# Designing a nanobody against an NAD(P)-binding domain-containing protein

Target, an NAD(P)-binding domain-containing protein from Pseudomonadota: MTTLFIAGASGLVGGRALALALADARVTRVIAPTRRPLLAHASLENPRLEALIDDAAPEGWRADGAICALGTTRKVAGSDAAFRAVDHDLVLAIAQRLRGAGVQRFTLVSSVGADPRSRVLYTRTKGEVEEAIGRLGFPSLTILRPGFLEGERAEYRPFERVVGAVLRLAGPVLPRSARVSPVSTVARLAVETAIAGSTGTRIIGPGEIAE

Starting nanobody, numbered sequentially along the chain: QVQLVESGGGLVQAGDSLRLSCAASGRISSKGVRAWFRQAPGKEREFVAAIVWDVSLTYYADSVRGRFTISKDNAKNTVNLRMNSLKSEDTAIYYCAANGGYGPGLTADYNDYDYWGQGTQVTVSS

All structures and binding effects described here are predicted by computation rather than measured in a laboratory.

## Around the target's Arg16

The first design combines Val52→Lys in CDR2 with Gly100→Ser in CDR3, and it underperforms the starting sequence by a wide margin in silico. Val52 originally grazes the target's Arg16 and Ala19, and Gly100 grazes the target's Glu152. The variant has no reliable binding pose. A positive lysine beside an arginine may be unfavorable, although the serine could also contribute.

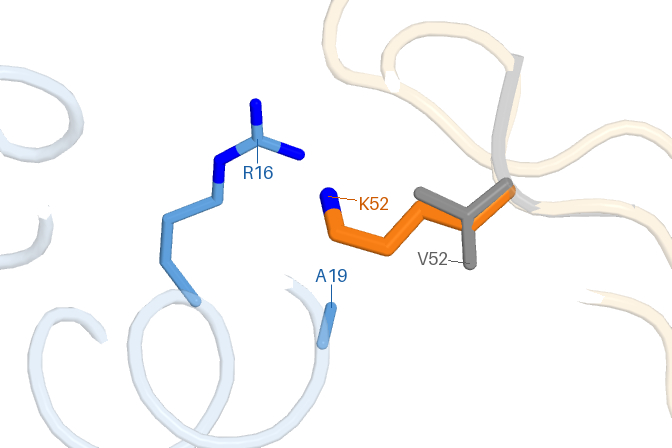
Val52→Lys overlaid on the earlier pose near target Arg16 and Ala19, with the old side chain gray, the new one orange and target residues blue. The close-ups each come from a single predicted structure, whose polar contacts are dashed; the text goes by what most predictions agree on, which may be fewer bonds.

For Asp54→Glu in CDR2, the predicted effect is strongly negative. Asp54 forms a salt bridge with the target's Arg16. Glutamate keeps the charge and adds just one methylene group, yet the complex can no longer be modelled with confidence. Side-chain length apparently matters here.

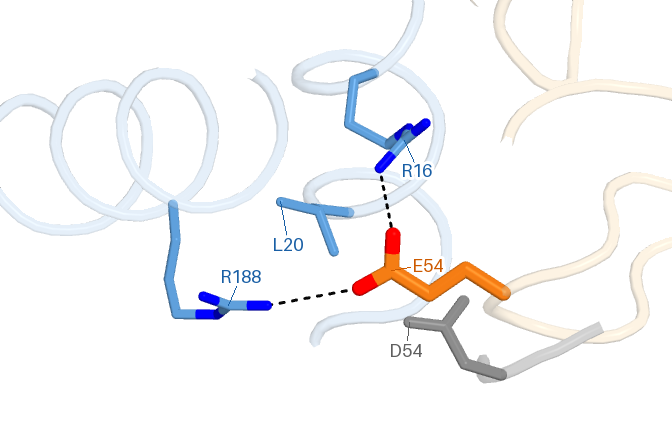
Asp54→Glu with target Arg16, Leu20 and Arg188.

A design pairing Lys31→Glu in CDR1 with Gly100→Ala outperforms the starting sequence in silico. Lys31 lies against the target's Arg16 and Ser184, bringing like charges together. Glu31 still rests against Arg16, but now forms a salt bridge with it and a hydrogen bond with Ser184. Ala100 makes no lasting target contact. Charge reversal is the likelier explanation, though neither replacement is tested alone. Both enter the parent sequence, the best design so far, on which further replacements are made and judged.

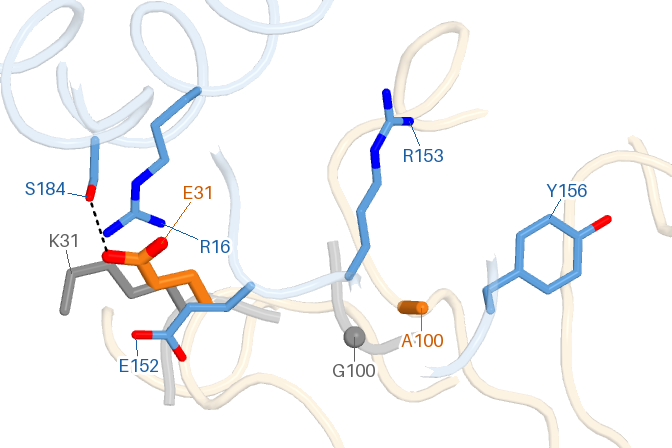
Lys31→Glu and Gly100→Ala with target residues including Arg16, Glu152 and Ser184.

Asp54→Leu underperforms the parent sequence severely in silico. Leucine branches like aspartate but has no charge to offer the target's Arg16, and no dependable pose emerges.

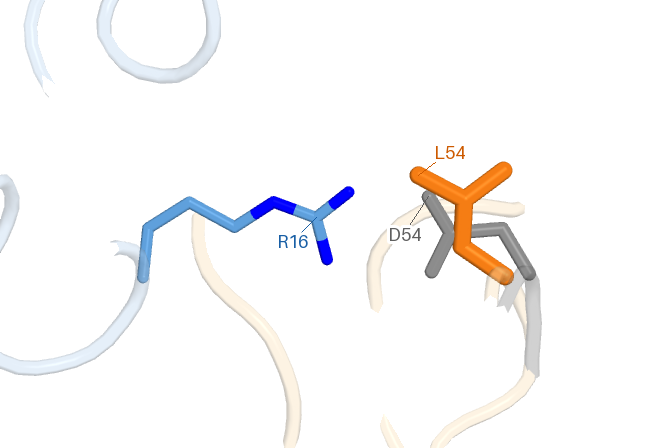
Asp54→Leu overlaid on the earlier pose beside target Arg16.

Combining Asp54→Trp with Ala108→Tyr in CDR3 also has a large negative predicted effect. Bulky rings replace both the salt-bridge partner of the target's Arg16 and a small residue that skims the target's Leu39. The nanobody's placement becomes uncertain. Given the other results at position 54, losing the aspartate may be explanation enough.

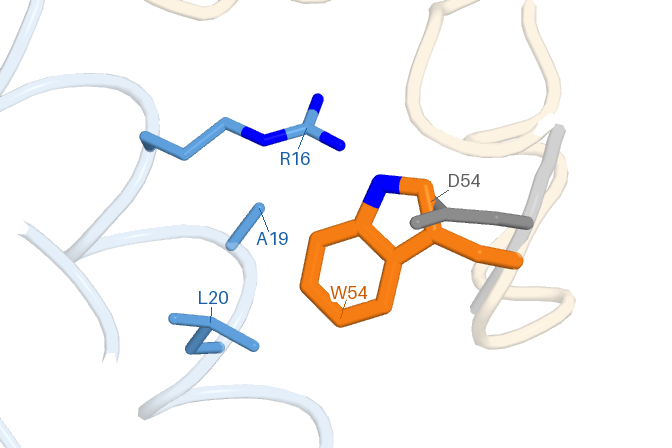
Asp54→Trp with target Arg16, Ala19 and Leu20.

## CDR3 and the target's Arg36–His41 loop

With Arg27→Tyr in CDR1 and Ala108→Ile, the design underperforms in silico. Neither residue at position 27 holds a target contact. Ile108 packs against the target's Leu39 more fully than alanine does, but the backbone hydrogen bond between nanobody Leu106 and Leu39 disappears, as does the salt bridge between nanobody Asp112 and target Arg36. The added bulk may displace CDR3, costing more than the new packing returns.

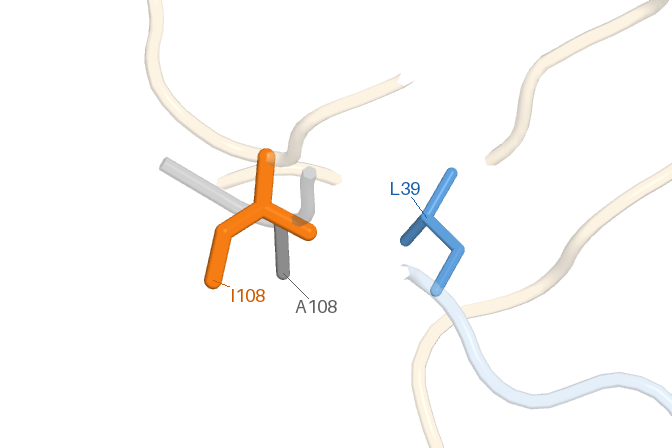
Ala108→Ile beside target Leu39.

The predicted effect of Thr58→Ile in CDR2 together with Asp112→Gly in CDR3 is negative. Thr58 brushes the target's His41 and Asp112 pairs with the target's Arg36, whereas neither new residue keeps a stable contact. The lost salt bridge is a plausible cause, but the two replacements cannot be separated.

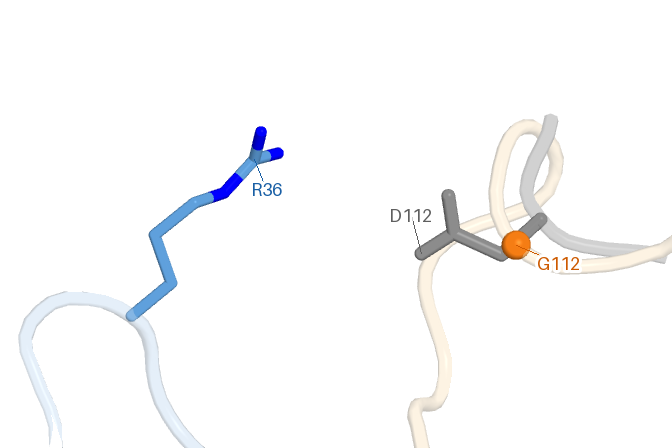
Asp112→Gly beside target Arg36.

Pro104→Asn in CDR3 outperforms the parent sequence in silico and is carried forward. Proline makes only glancing contact with the target's Ser10 and Arg36, and asparagine has no persistent partner in this model. Elsewhere, nanobody Val52 settles against target Ala19. Removing proline's backbone constraint may let the loop adjust, but the local contacts do not explain the gain.

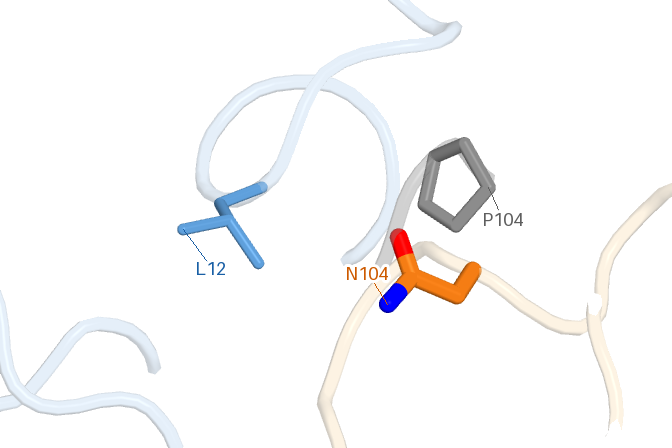
Pro104→Asn near target Leu12, with the earlier nanobody overlaid on the new pose.

A design carrying Ile28→Pro in CDR1 and Leu106→Thr in CDR3 underperforms in silico. Position 28 has no regular target contact before or after. Leu106 nestles against Gly15 and Leu18 on a target helix while its backbone hydrogen-bonds to the target's Leu39. Threonine keeps the bond but loses the packing, as might be expected of a shorter, more polar side chain. An effect of the proline on CDR1 remains possible.

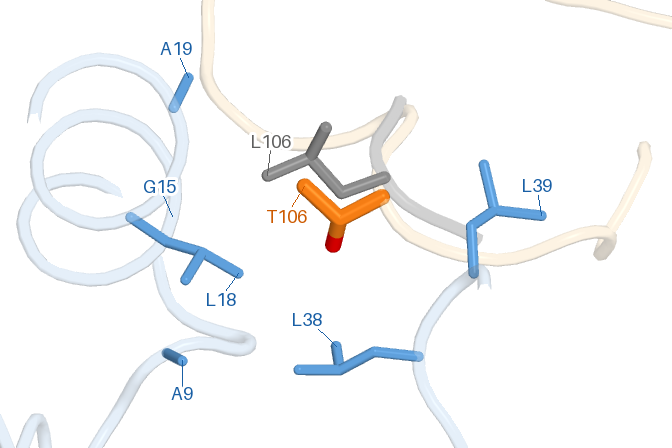
Leu106→Thr with target residues including Gly15, Leu18 and Leu39.

## The target's Gly15–Ala23 helix and neighboring loops

For Leu57→Met with Tyr59→His, both in CDR2, the predicted effect is sharply negative. Leu57 covers the target's Ala19, Leu22 and His41, while Tyr59 lies against the target's Leu39 and His41. The variant yields no trustworthy pose. A more flexible methionine and a smaller, more polar histidine may fit this largely nonpolar patch poorly, though their individual effects are unknown.

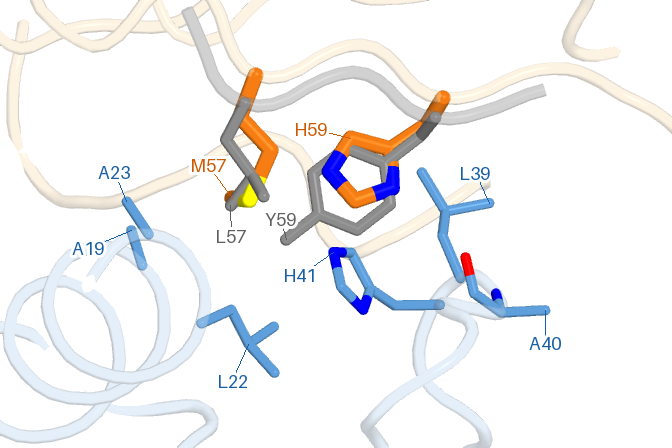
Leu57→Met and Tyr59→His with target residues including Ala19, Leu22, Leu39 and His41.

Ile28→Asp together with Gly101→Asn in CDR3 underperforms heavily in silico. In the parent sequence, Ile28 has no sustained target contact and Gly101 only just reaches the target's Glu152. Such sparse contacts do not explain why the variant's pose becomes unreliable. Either residue might help shape its own loop.

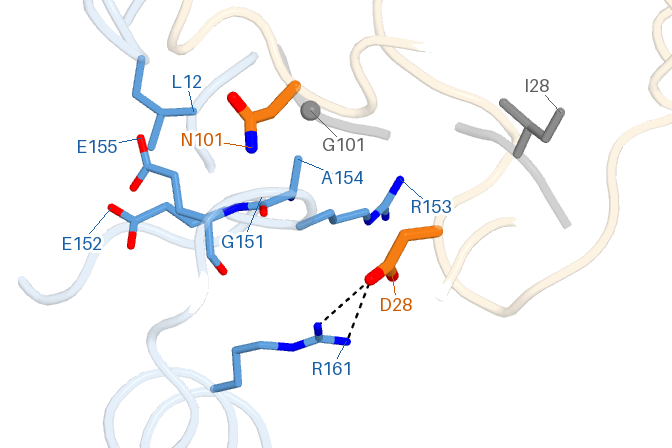
Gly101→Asn and Ile28→Asp with target residues including Glu152, Arg153 and Glu155.

Leu106→Trp has a negative predicted effect. Tryptophan preserves the backbone hydrogen bond to the target's Leu39 and leans on that residue, but gives up leucine's contacts with the target's Gly15 and Leu18. Nanobody Tyr59 gains contact with target Ala40, while nanobody Val52 loses target Ala19. Taken with the threonine design, this suggests that the site suits a medium-sized aliphatic side chain.

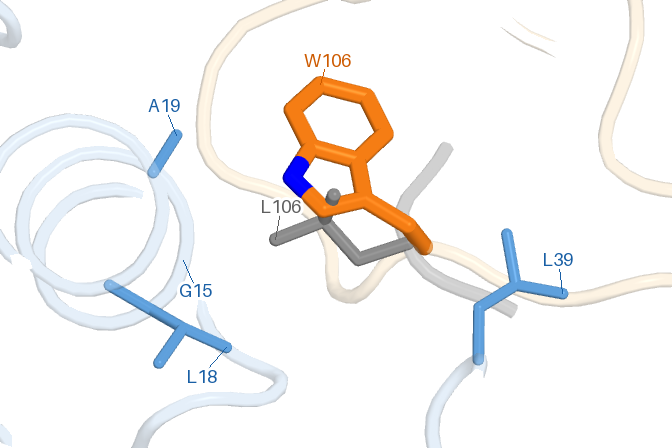
Leu106→Trp with target Gly15, Leu18, Ala19 and Leu39.

Asp54→Thr falls far below the parent sequence in silico. Threonine is short and polar, but its hydroxyl cannot form a salt bridge with the target's Arg16, and the model finds no convincing arrangement of the complex.

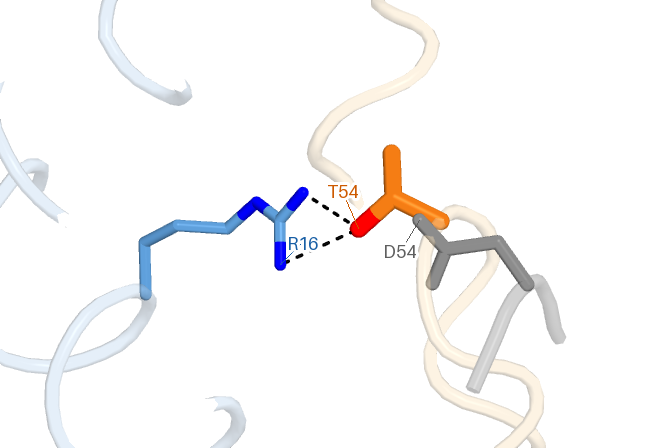
Asp54→Thr beside target Arg16.

The predicted effect of Val55→Ile in CDR2 is positive, and this design becomes the parent sequence. Valine contacts the target's Ala23, whereas isoleucine also reaches Ala19 and Leu20 on the same helix. One extra carbon seems to cover this hydrophobic face more completely, even though nanobody Val52 loses its packing against Ala19.

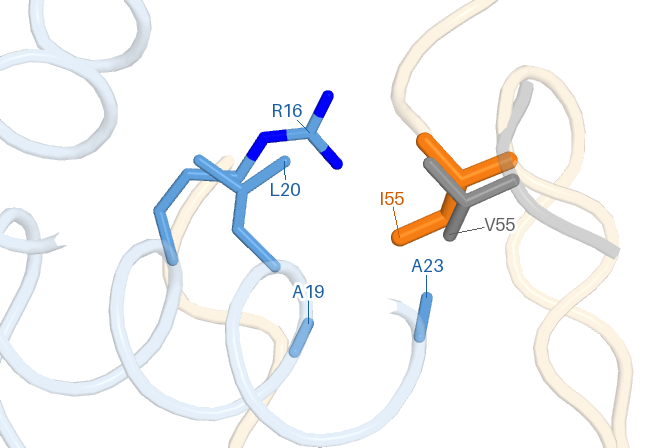
Val55→Ile with target Arg16, Ala19, Leu20 and Ala23.

Leu106→Trp, now made alongside Ile55, again underperforms in silico. This time tryptophan rests on the target's Ala19, and the backbone hydrogen bond to the target's Leu39 is lost. Nanobody Asn104, which in the current parent sequence hydrogen-bonds to target Arg16 and touches Ala19, loses both interactions. The details differ between the two tryptophan designs, but in each the large ring appears to disturb its surroundings.

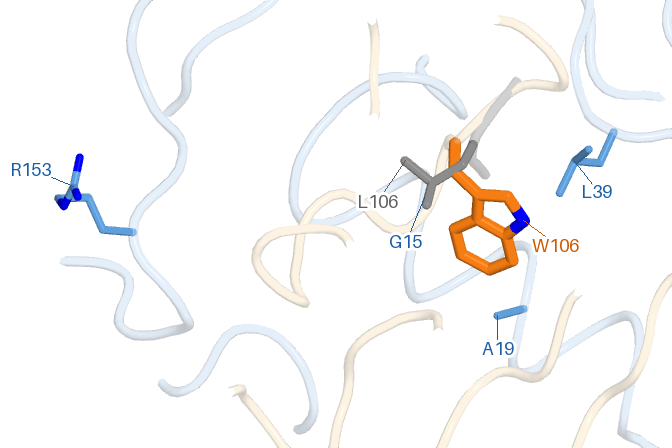
Leu106→Trp with target Gly15, Ala19, Leu39 and Arg153.

With Asp54→Gly, the predicted effect is large and negative. Removing the side chain eliminates the salt bridge to the target's Arg16 and leaves the pose unresolved. Glycine adds no bulk, so crowding alone cannot account for the sensitivity of this position. Aspartate's combination of negative charge and short reach best fits all the variants.

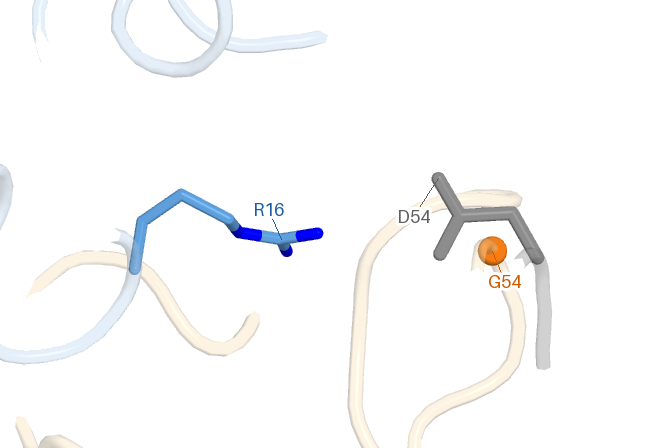
Asp54→Gly beside target Arg16.

## The assembled interface

The best design carries Lys31→Glu, Val55→Ile, Gly100→Ala and Pro104→Asn. It greatly outperforms the starting sequence in silico, and its interface is predicted with confidence.

Final nanobody: QVQLVESGGGLVQAGDSLRLSCAASGRISSEGVRAWFRQAPGKEREFVAAIVWDISLTYYADSVRGRFTISKDNAKNTVNLRMNSLKSEDTAIYYCAANAGYGNGLTADYNDYDYWGQGTQVTVSS

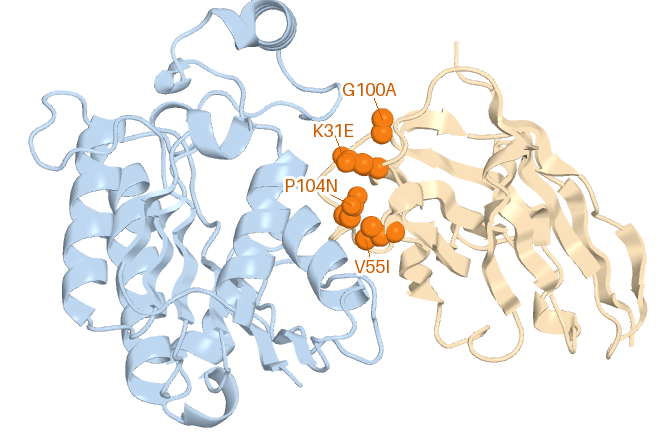
The whole final complex, with the target pale blue, the nanobody pale orange and side chains that differ from the start as orange spheres.

The predictions favor acidic and polar partners around the target's Arg16: aspartate specifically at nanobody position 54, glutamate at 31 and asparagine at 104. Further along CDR3, Asp109 and Asp112 form salt bridges with the target's Arg36, and Asp112 also makes a backbone hydrogen bond with the target's Arg153.

On the nonpolar surfaces, the predictions favor side chains of matching size. Nanobody Ile55 and Leu57 cover the target helix from Ala19 to Ala23. Nanobody Phe47 and Tyr59 set aromatic rings against target Leu39, and nanobody Tyr102 meets target Gly151 and Val183. Leucine is preferred at position 106, where the backbone bonds to Leu39.

The models argue against replacing Asp54, even with glutamate, and against tryptophan at 106. Evidence from paired replacements also cautions against lysine near the target's Arg16, added bulk at 108, removing the charge at 112, and altering Leu57 and Tyr59 together. For this target, added contacts are predicted to help when they leave the existing salt bridges and backbone hydrogen bond intact.